# Substitutions in a nanobody designed against a HicB-like antitoxin

The target was the HicB-like antitoxin of toxin-antitoxin system domain-containing protein.

Target sequence: MTKLRYPVLVSPLLPEDGGGFLATVPDLPGCMSDGETPQDAISNVQDAIESWIEAAHDVGRDISQPSLQAALG

Starting nanobody, numbered sequentially along the chain: QVQLQESGGGLVQAGGSLRLSCKASGITSRIIRMTWYRQAPGKERELVALIYTEGSTDTVDSVKGRFTISRDNVQNTVYLEMNNLKPEDTAVYYCNALSRTRNPQYWGQGTQVTVSS

The two are predicted to dock like this:
């Protein structure tokens, strides 16, 4: 089965928020991670996505499909 | 660098109520999700309820309608209000916090809930 890909938004964090970059996942409410660079934030958010999906599964919550999904062969 | 302390557990008769608290300290501004788990003797730990920082909550079907999770952001405390308790709810209840920074999870030491007939 092809793994679903979720769109990620990356934005800078202000110094009072710890600096670096925040990655959020609009299709998965509350799912986010951060990193020192945009690339780090994107990499780290993949773990957050897995954690979100595991928790959603455990509570029986519907898991939103990625907004711009494509089959990956 | 998050420390979690659960409280509010104890012995209660079936049909009774308890309110568990989980106070977070340390670097709490990066917590994105707080979760209650429970583990009965000889059983695997199971998720009970969770709350995300933006306010959304979820509760497993087996306790839906009886347990409510909530949060007080000023006190950095998450609550689990447990009503109509049953002997099968007997377990150690653990608080878990997920940080957005590299996504580590932090665990409390647990609080015992015992429901007698």
């Amino acid at each position: 089965m092809t793994k679903l890909r979720y769109p990620v938004l990356v934005s800078p964090l202000l110094p009072e928020d710890g600096g670096g970059f925040l990655a959020t996942v609009p299709d998965l409410p509350g799912c986010m991670s951060d990193g020192e660079t945009p690339q780090d934030a994107i990499s780290n958010v993949q773990d957050a996505i897995e954690s979100w999906i595991e928790a959603a599964h455990d509570v029986g919550r519907d898991i939103s499909q990625p907004s711009l999904q494509a089959a990956l062969g | 660098q998050v420390q979690l302390q659960e409280s509010g557990g104890g012995l209660v008769q079936a049909g009774g109520s308890l309110r568990l608290s989980c106070k977070a300290s340390g670097i709490t501004s990066r917590i994105i999700r707080m979760t209650w788990y429970r583990q009965a003797p000889g059983k695997e730990r199971e998720l009970v309820a969770l709350i995300y920082t933006e306010g959304s909550t979820d509760t497993v079907d087996s306790v839906k309608g009886r347990f409510t999770i909530s949060r007080d952001n000023v006190q950095n405390t998450v609550y689990l209000e447990m009503n109509n308790l049953k002997p099968e709810d007997t377990a150690v209840y653990y608080c878990n916090a997920l940080s957005r920074t590299r996504n580590p999870q932090y665990w409390g030491q647990g609080t015992q809930v015992t429901v007698s007939s």

All structures and outcomes here were computed from predicted binding interfaces, not measured.

Step 1. Tryptophan went in place of Arg100 in the binder's CDR3. The arginine had formed a salt bridge with target Asp34, packed against target Met32 and Asp34, and hydrogen-bonded to the backbone of target Asp17, while its own backbone bonded to target Ser33 and Asp34. The binder showed a large loss in predicted affinity relative to the starting design. No reliable pose emerged, but a bulky, uncharged ring probably could not replace those polar contacts.

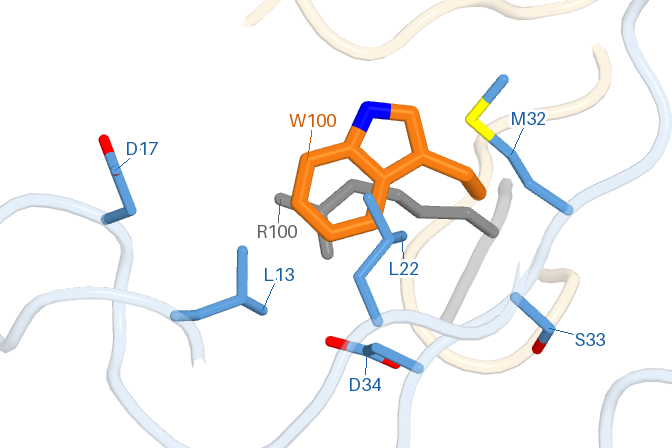
Tryptophan in place of binder Arg100 near target Asp17, Met32, Ser33 and Asp34, with the old side chain gray, the new one orange and target residues blue. The close-ups each come from a single predicted structure, whose polar contacts are dashed; only those that persist from model to model count as bonds in the text.

Step 2. Tyrosine was tried in place of binder Arg102, a CDR3 residue that only grazed target Ser33, Asp34 and Asn44. The modelled complex seemed about as tightly bound, and the starting design remained the current lead. The ring packed against target Asn44, and binder Asn103 bonded to that residue's backbone, while binder Asp58 stopped packing on target Arg61. These small changes may have cancelled out.

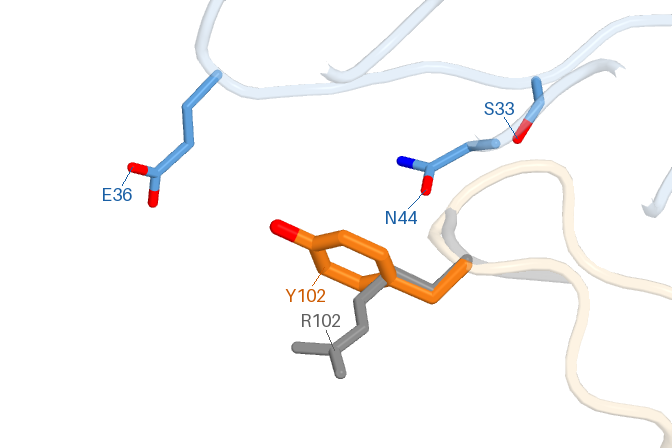
Tyrosine in place of binder Arg102, with target Ser33, Glu36 and Asn44.

Step 3. The binder received threonine in place of Ile32 in CDR1, and glutamate in place of Tyr52 and aspartate in place of Glu54 in CDR2. Ile32 had packed on target Met32, Tyr52 had packed on target Gly30 and Trp52 and hydrogen-bonded to the latter, and Glu54 had brushed target Pro29 and Gly30. Affinity was estimated to be lower than the current lead's. Thr32 kept its packing, Asp54 made no steady contact, and Glu52 traded the ring's contacts for a salt bridge with target Arg61. Binder Arg33 lost its bond to target Ser51 and sat near the like-charged Arg61. Losing the aromatic ring was a plausible cause, though not an isolated one.

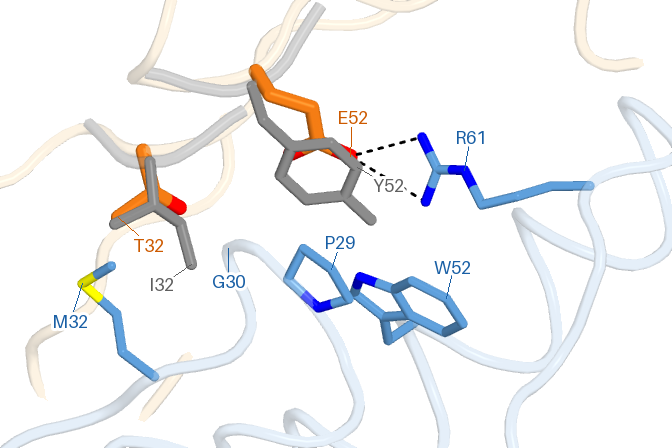
Glutamate in place of binder Tyr52 and threonine in place of Ile32, with target Gly30, Met32, Trp52 and Arg61.

Step 4. Serine went in place of binder Arg33, valine in place of Glu54 and tyrosine in place of Thr59. Arg33, in CDR1, had hydrogen-bonded to target Ser51; in CDR2, Glu54 had skimmed target Pro29 and Gly30, and Thr59 target Val59. The computed result was much weaker binding, with no dependable pose. Serine was probably too short to reach target Ser51, but any of the three could have contributed.

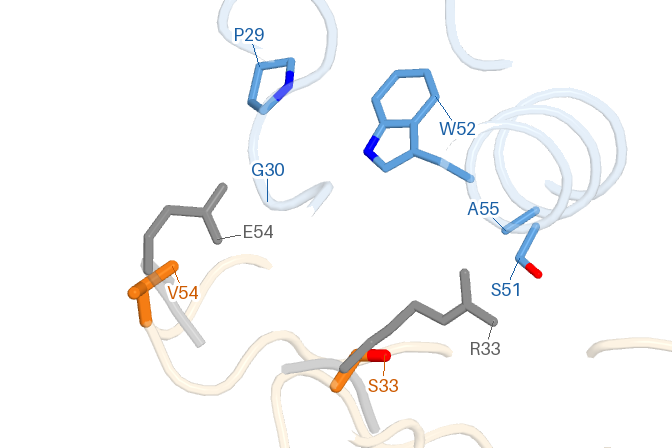
Serine in place of binder Arg33 and valine in place of Glu54, with target Pro29, Gly30 and Ser51.

Step 5. Threonine in place of binder Ile32 returned, now with glycine in place of Ser56 and alanine in place of Thr57 in CDR2. Of the old residues, only Ile32 had a steady contact, with target Met32. The predicted interaction benefited, and this variant became the current lead. Thr32 still packed on Met32, and Gly56 and Ala57 lightly touched target Arg61. Binder Gly55 gained a backbone bond to Arg61, binder Asn103 bonded to target Asn44's backbone, and binder Leu50 replaced Leu47 against target Val59. Binder Tyr52 lost its hydrogen bond, and binder Asp58 its packing on Arg61. Smaller side chains may have let CDR2 settle differently, but no single substitution could be credited.

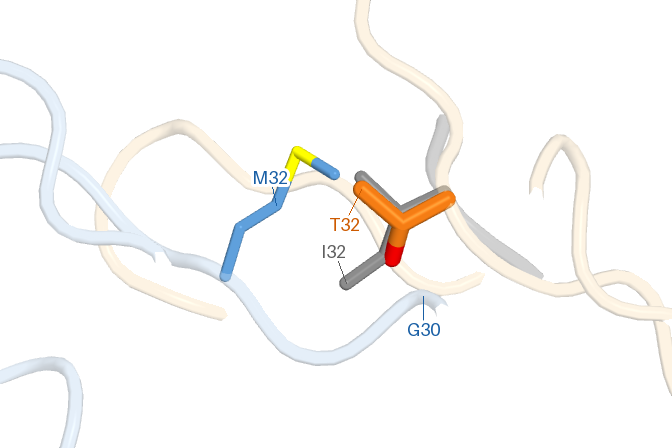
Threonine in place of binder Ile32, with target Gly30 and Met32.

Step 6. Arginine was put in place of binder Asp58, the CDR2 residue that packed on target Val59 and formed a salt bridge with target Arg61. Predicted affinity fell far below the current lead's, and the model found no convincing pose. Reversing the charge likely turned attraction to Arg61 into repulsion.

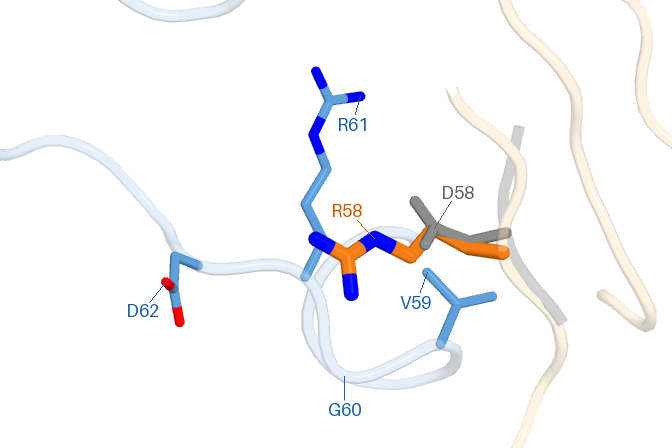
Arginine in place of binder Asp58, with target Val59, Arg61 and Asp62.

Step 7. Tyrosine in place of binder Thr59, which just reached target Val59, was tested alone. The modelled complex seemed more loosely bound. The ring made no better contact, while binder Leu50 lost its packing on target Val59 and binder Gly55 its bond to target Arg61. Threonine may have helped hold the shape of CDR2.

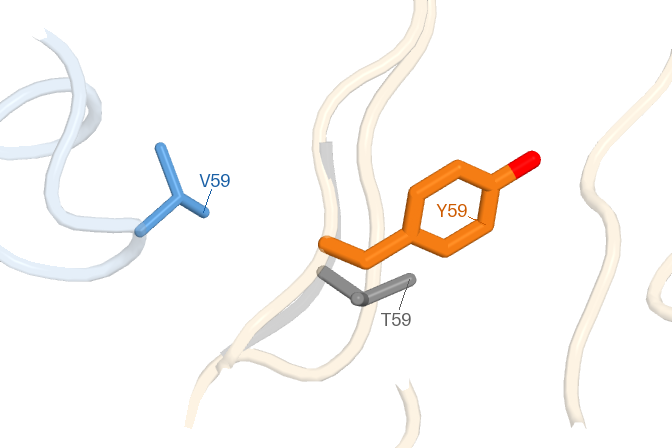
Tyrosine in place of binder Thr59, with target Val59.

Step 8. Glycine went in place of binder Arg100, whose side chain now packed on target Leu13 and Met32 and still engaged target Asp17 and Asp34. Estimated affinity was lower than the current lead's. Gly100 kept only the backbone hydrogen bonds to target Ser33 and Asp34. That pairing apparently held the loop in position but could not make up for the missing side chain.

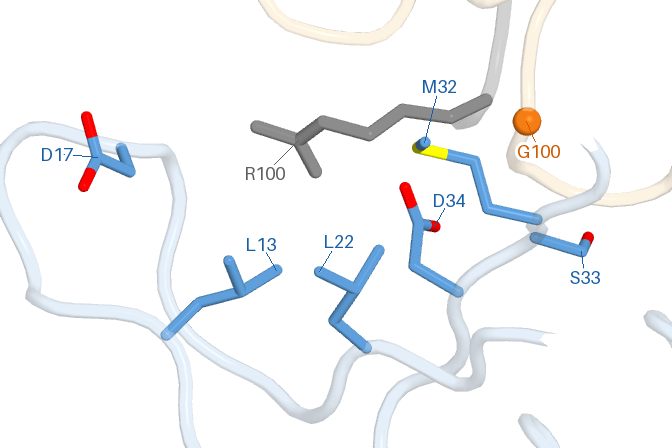
Glycine in place of binder Arg100, with target Leu13, Asp17, Met32, Ser33 and Asp34.

Step 9. Asparagine was tried in place of binder Gly56, which lay in slight contact with target Arg61. Computed binding was essentially unaltered, and the current lead stood. Asn56 merely brushed target Pro29 and Arg61. Binder Glu54 gained a bond to target Gly30's backbone as binder Gly55 lost its bond to Arg61, perhaps an even trade. Glycine did not appear essential here.

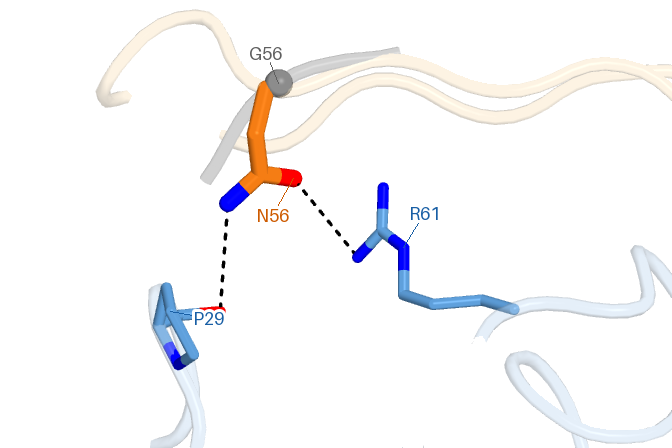
Asparagine in place of binder Gly56, with target Pro29 and Arg61.

Step 10. The binder took glycine in place of Tyr52, glutamate in place of Thr59 and lysine in place of Arg102. Tyr52 had packed on target Gly30, Trp52 and Arg61, Thr59 had grazed target Val59, and Arg102's backbone had bonded to target Asp34. The predicted interaction suffered badly, leaving no trustworthy pose. Removing the ring probably left a gap, although the other two substitutions could not be cleared.

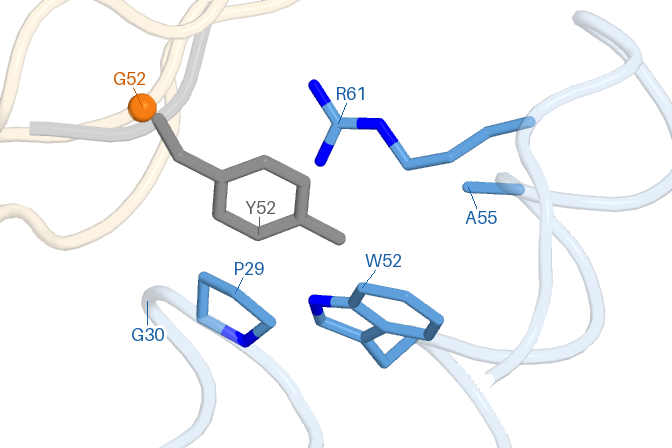
Glycine in place of binder Tyr52, laid onto the earlier design's pose, with target Gly30, Trp52 and Arg61.

Step 11. Glycine went in place of binder Arg102, whose one steady contact was that backbone bond to target Asp34. The binder showed a gain in predicted affinity and became the current lead. Gly102 hardly touched Asp34, but neighbouring binder Thr101 now packed against it. Since tyrosine had made little difference here, glycine's flexibility may have helped CDR3 fit.

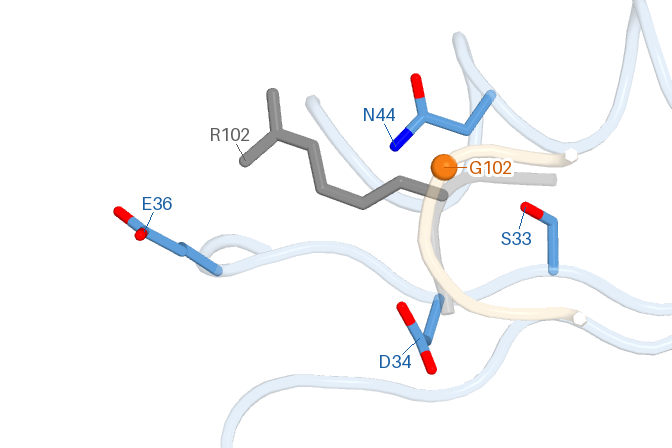
Glycine in place of binder Arg102, with target Ser33, Asp34 and Asn44.

Step 12. Tyrosine was put in place of binder Arg100, which still engaged target Asp17, Met32, Ser33 and Asp34. The modelled complex seemed more loosely bound. Tyr100 kept the backbone bonds and packed on target Leu22, Met32 and Asp34, while binder Arg30 took over the bond to Asp17. The salt bridge was gone, and extra packing apparently did not repay it.

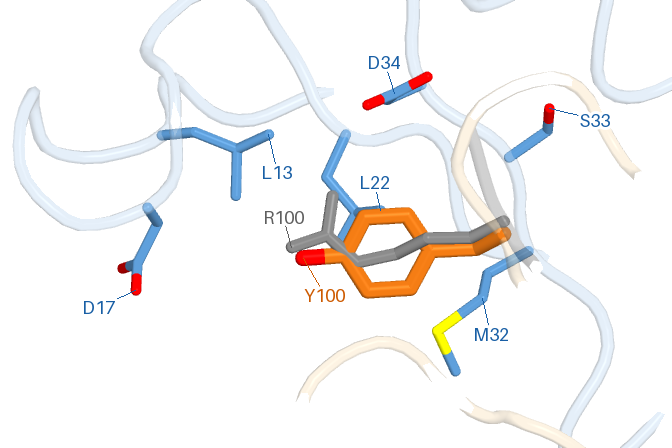
Tyrosine in place of binder Arg100, with target Asp17, Leu22, Met32 and Asp34.

Step 13. Histidine went in place of binder Asn103, the CDR3 residue hydrogen-bonded to target Ser33 and the backbone of target Asn44. Affinity was estimated to be lower than the current lead's. His103 kept the Ser33 bond and packed on target Asp47 and Ala48, but lost the Asn44 bond. The smaller amide seemed better shaped to bridge both partners.

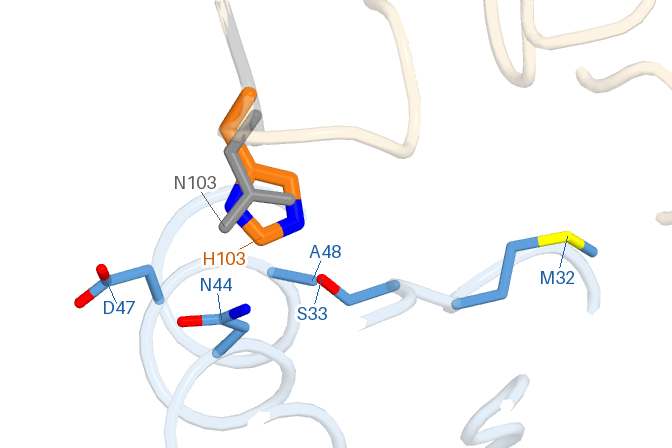
Histidine in place of binder Asn103, with target Ser33, Asn44, Asp47 and Ala48.

Step 14. Threonine was tried in place of binder Met34, a CDR1 residue with no steady target contact. Computed binding was tighter, making this the current lead. Thr34 made no steady contact either, but binder Arg33 added a bond to target Ser51's backbone, and framework Leu47 regained its packing on target Val59. The effect was presumably indirect, perhaps through the positioning of CDR1.

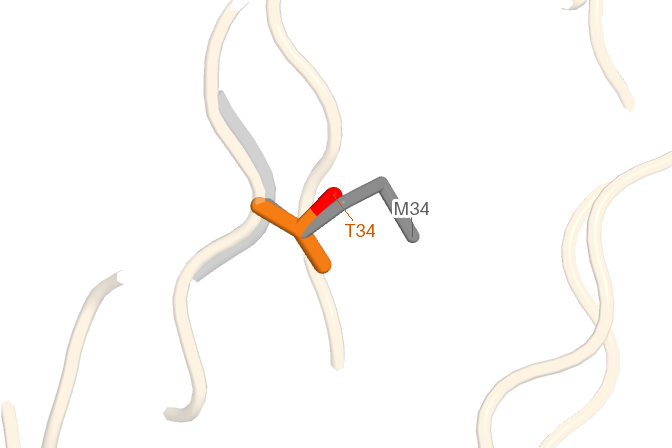
Threonine in place of binder Met34, with no target residue close enough to be drawn.

Step 15. Threonine went in place of binder Gly55, which lightly touched target Pro29, Gly30 and Arg61. The predicted interaction suffered. Thr55 packed on Pro29 and binder Arg100 added packing on target Ser33 and Asp34, but binder Leu47 lost target Val59. A branched residue may have strained a CDR2 conformation that glycine adopted easily.

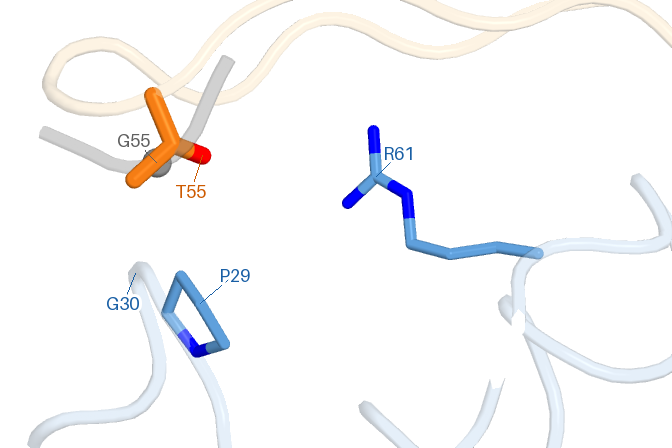
Threonine in place of binder Gly55, with target Pro29, Gly30 and Arg61.

Step 16. Asparagine was put in place of binder Thr59, still in marginal contact with target Val59. The binder showed a loss in predicted affinity against the current lead. The contacts were unchanged and did not explain it.

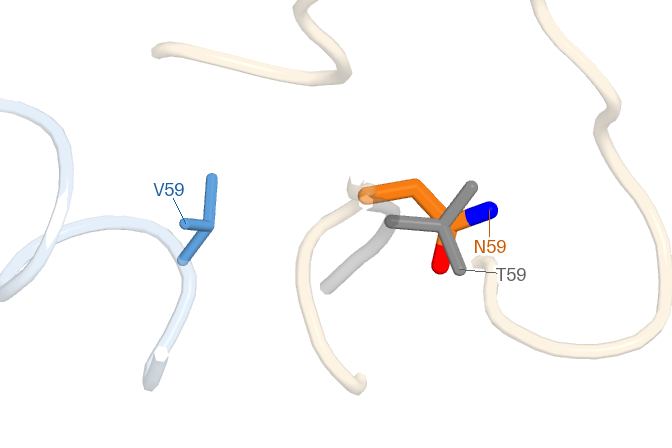
Asparagine in place of binder Thr59, with target Val59.

Step 17. Leucine went in place of binder Arg100, with its salt bridge to target Asp34 and contacts to target Asp17, Met32 and Ser33. The modelled complex seemed far more loosely bound. Leu100 packed on target Leu22, Met32, Ser33 and Asp34 but kept none of arginine's polar bonds, even those of the backbone. Binder Arg30 and Thr101 made new polar contacts with Asp34, apparently too little to compensate.

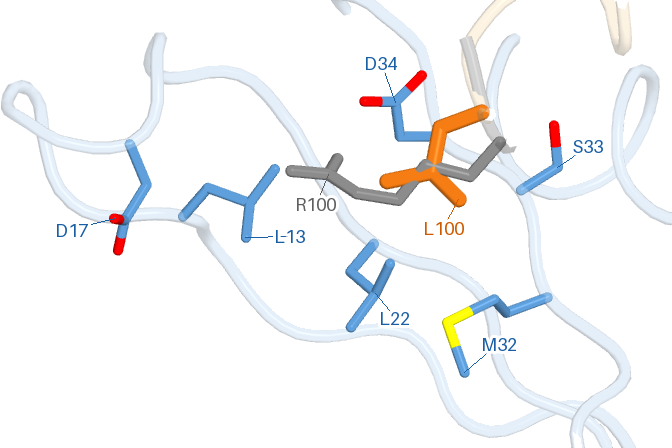
Leucine in place of binder Arg100, with target Leu22, Met32, Ser33 and Asp34.

Step 18. Tryptophan in place of binder Arg100 was revisited in the current lead, where arginine made those same contacts. Estimated affinity was far lower. Trp100 packed on target Leu13, Leu22, Met32 and Asp34 and kept the backbone bond with Asp34, but lost the salt bridge and the bonds to target Asp17 and Ser33. Binder Thr32 also left target Met32, and binder Thr101 lost its bond to Asp34, despite new bonds from binder Arg30, Thr32 and Gly102. Leucine and tryptophan may have fared worse than glycine and tyrosine because they disturbed the backbone pairing as well as removing the charge.

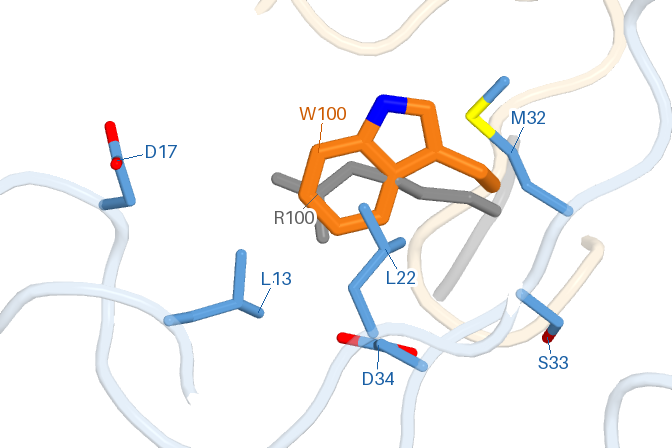
Tryptophan in place of binder Arg100, with target Leu13, Leu22, Met32, Ser33 and Asp34.

The best design came from step 14 and was predicted to bind far better than the start, with a confidently modelled interface. It carried Thr32, Gly56 and Ala57 from step 5, Gly102 from step 11, and Thr34.

Final sequence: QVQLQESGGGLVQAGGSLRLSCKASGITSRITRTTWYRQAPGKERELVALIYTEGGADTVDSVKGRFTISRDNVQNTVYLEMNNLKPEDTAVYYCNALSRTGNPQYWGQGTQVTVSS

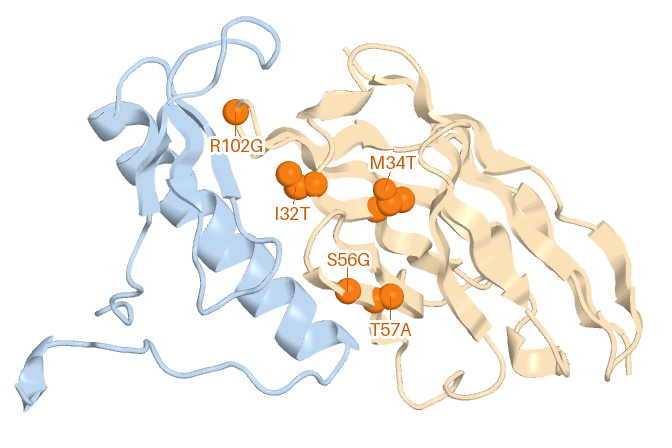
The whole final complex, with the target pale blue, the binder pale orange and side chains that differ from the start as orange spheres.

The predictions favored a binder whose CDR3 paired with the target strand at Ser33 and Asp34. That called for arginine at binder position 100 to reach target Asp34 and Asp17, with binder Thr101 also on Asp34 and binder Asn103 bridging target Ser33 and Asn44. A second patch favored aspartate at binder position 58 opposite target Arg61, with the binder's hydrophobic Leu47, Leu50 and Val60 around target Val59. Binder Tyr52 on target Gly30 and Trp52, and binder Arg33 on target Ser51, also looked worth keeping, though each was changed only in combination.

Around these anchors, the models preferred small residues: glycine at binder positions 55 and 102, and threonine at 34 and 59. They argued against a positive charge facing target Arg61, and against trading the polar bonds of binder Arg100 or Asn103 for extra packing.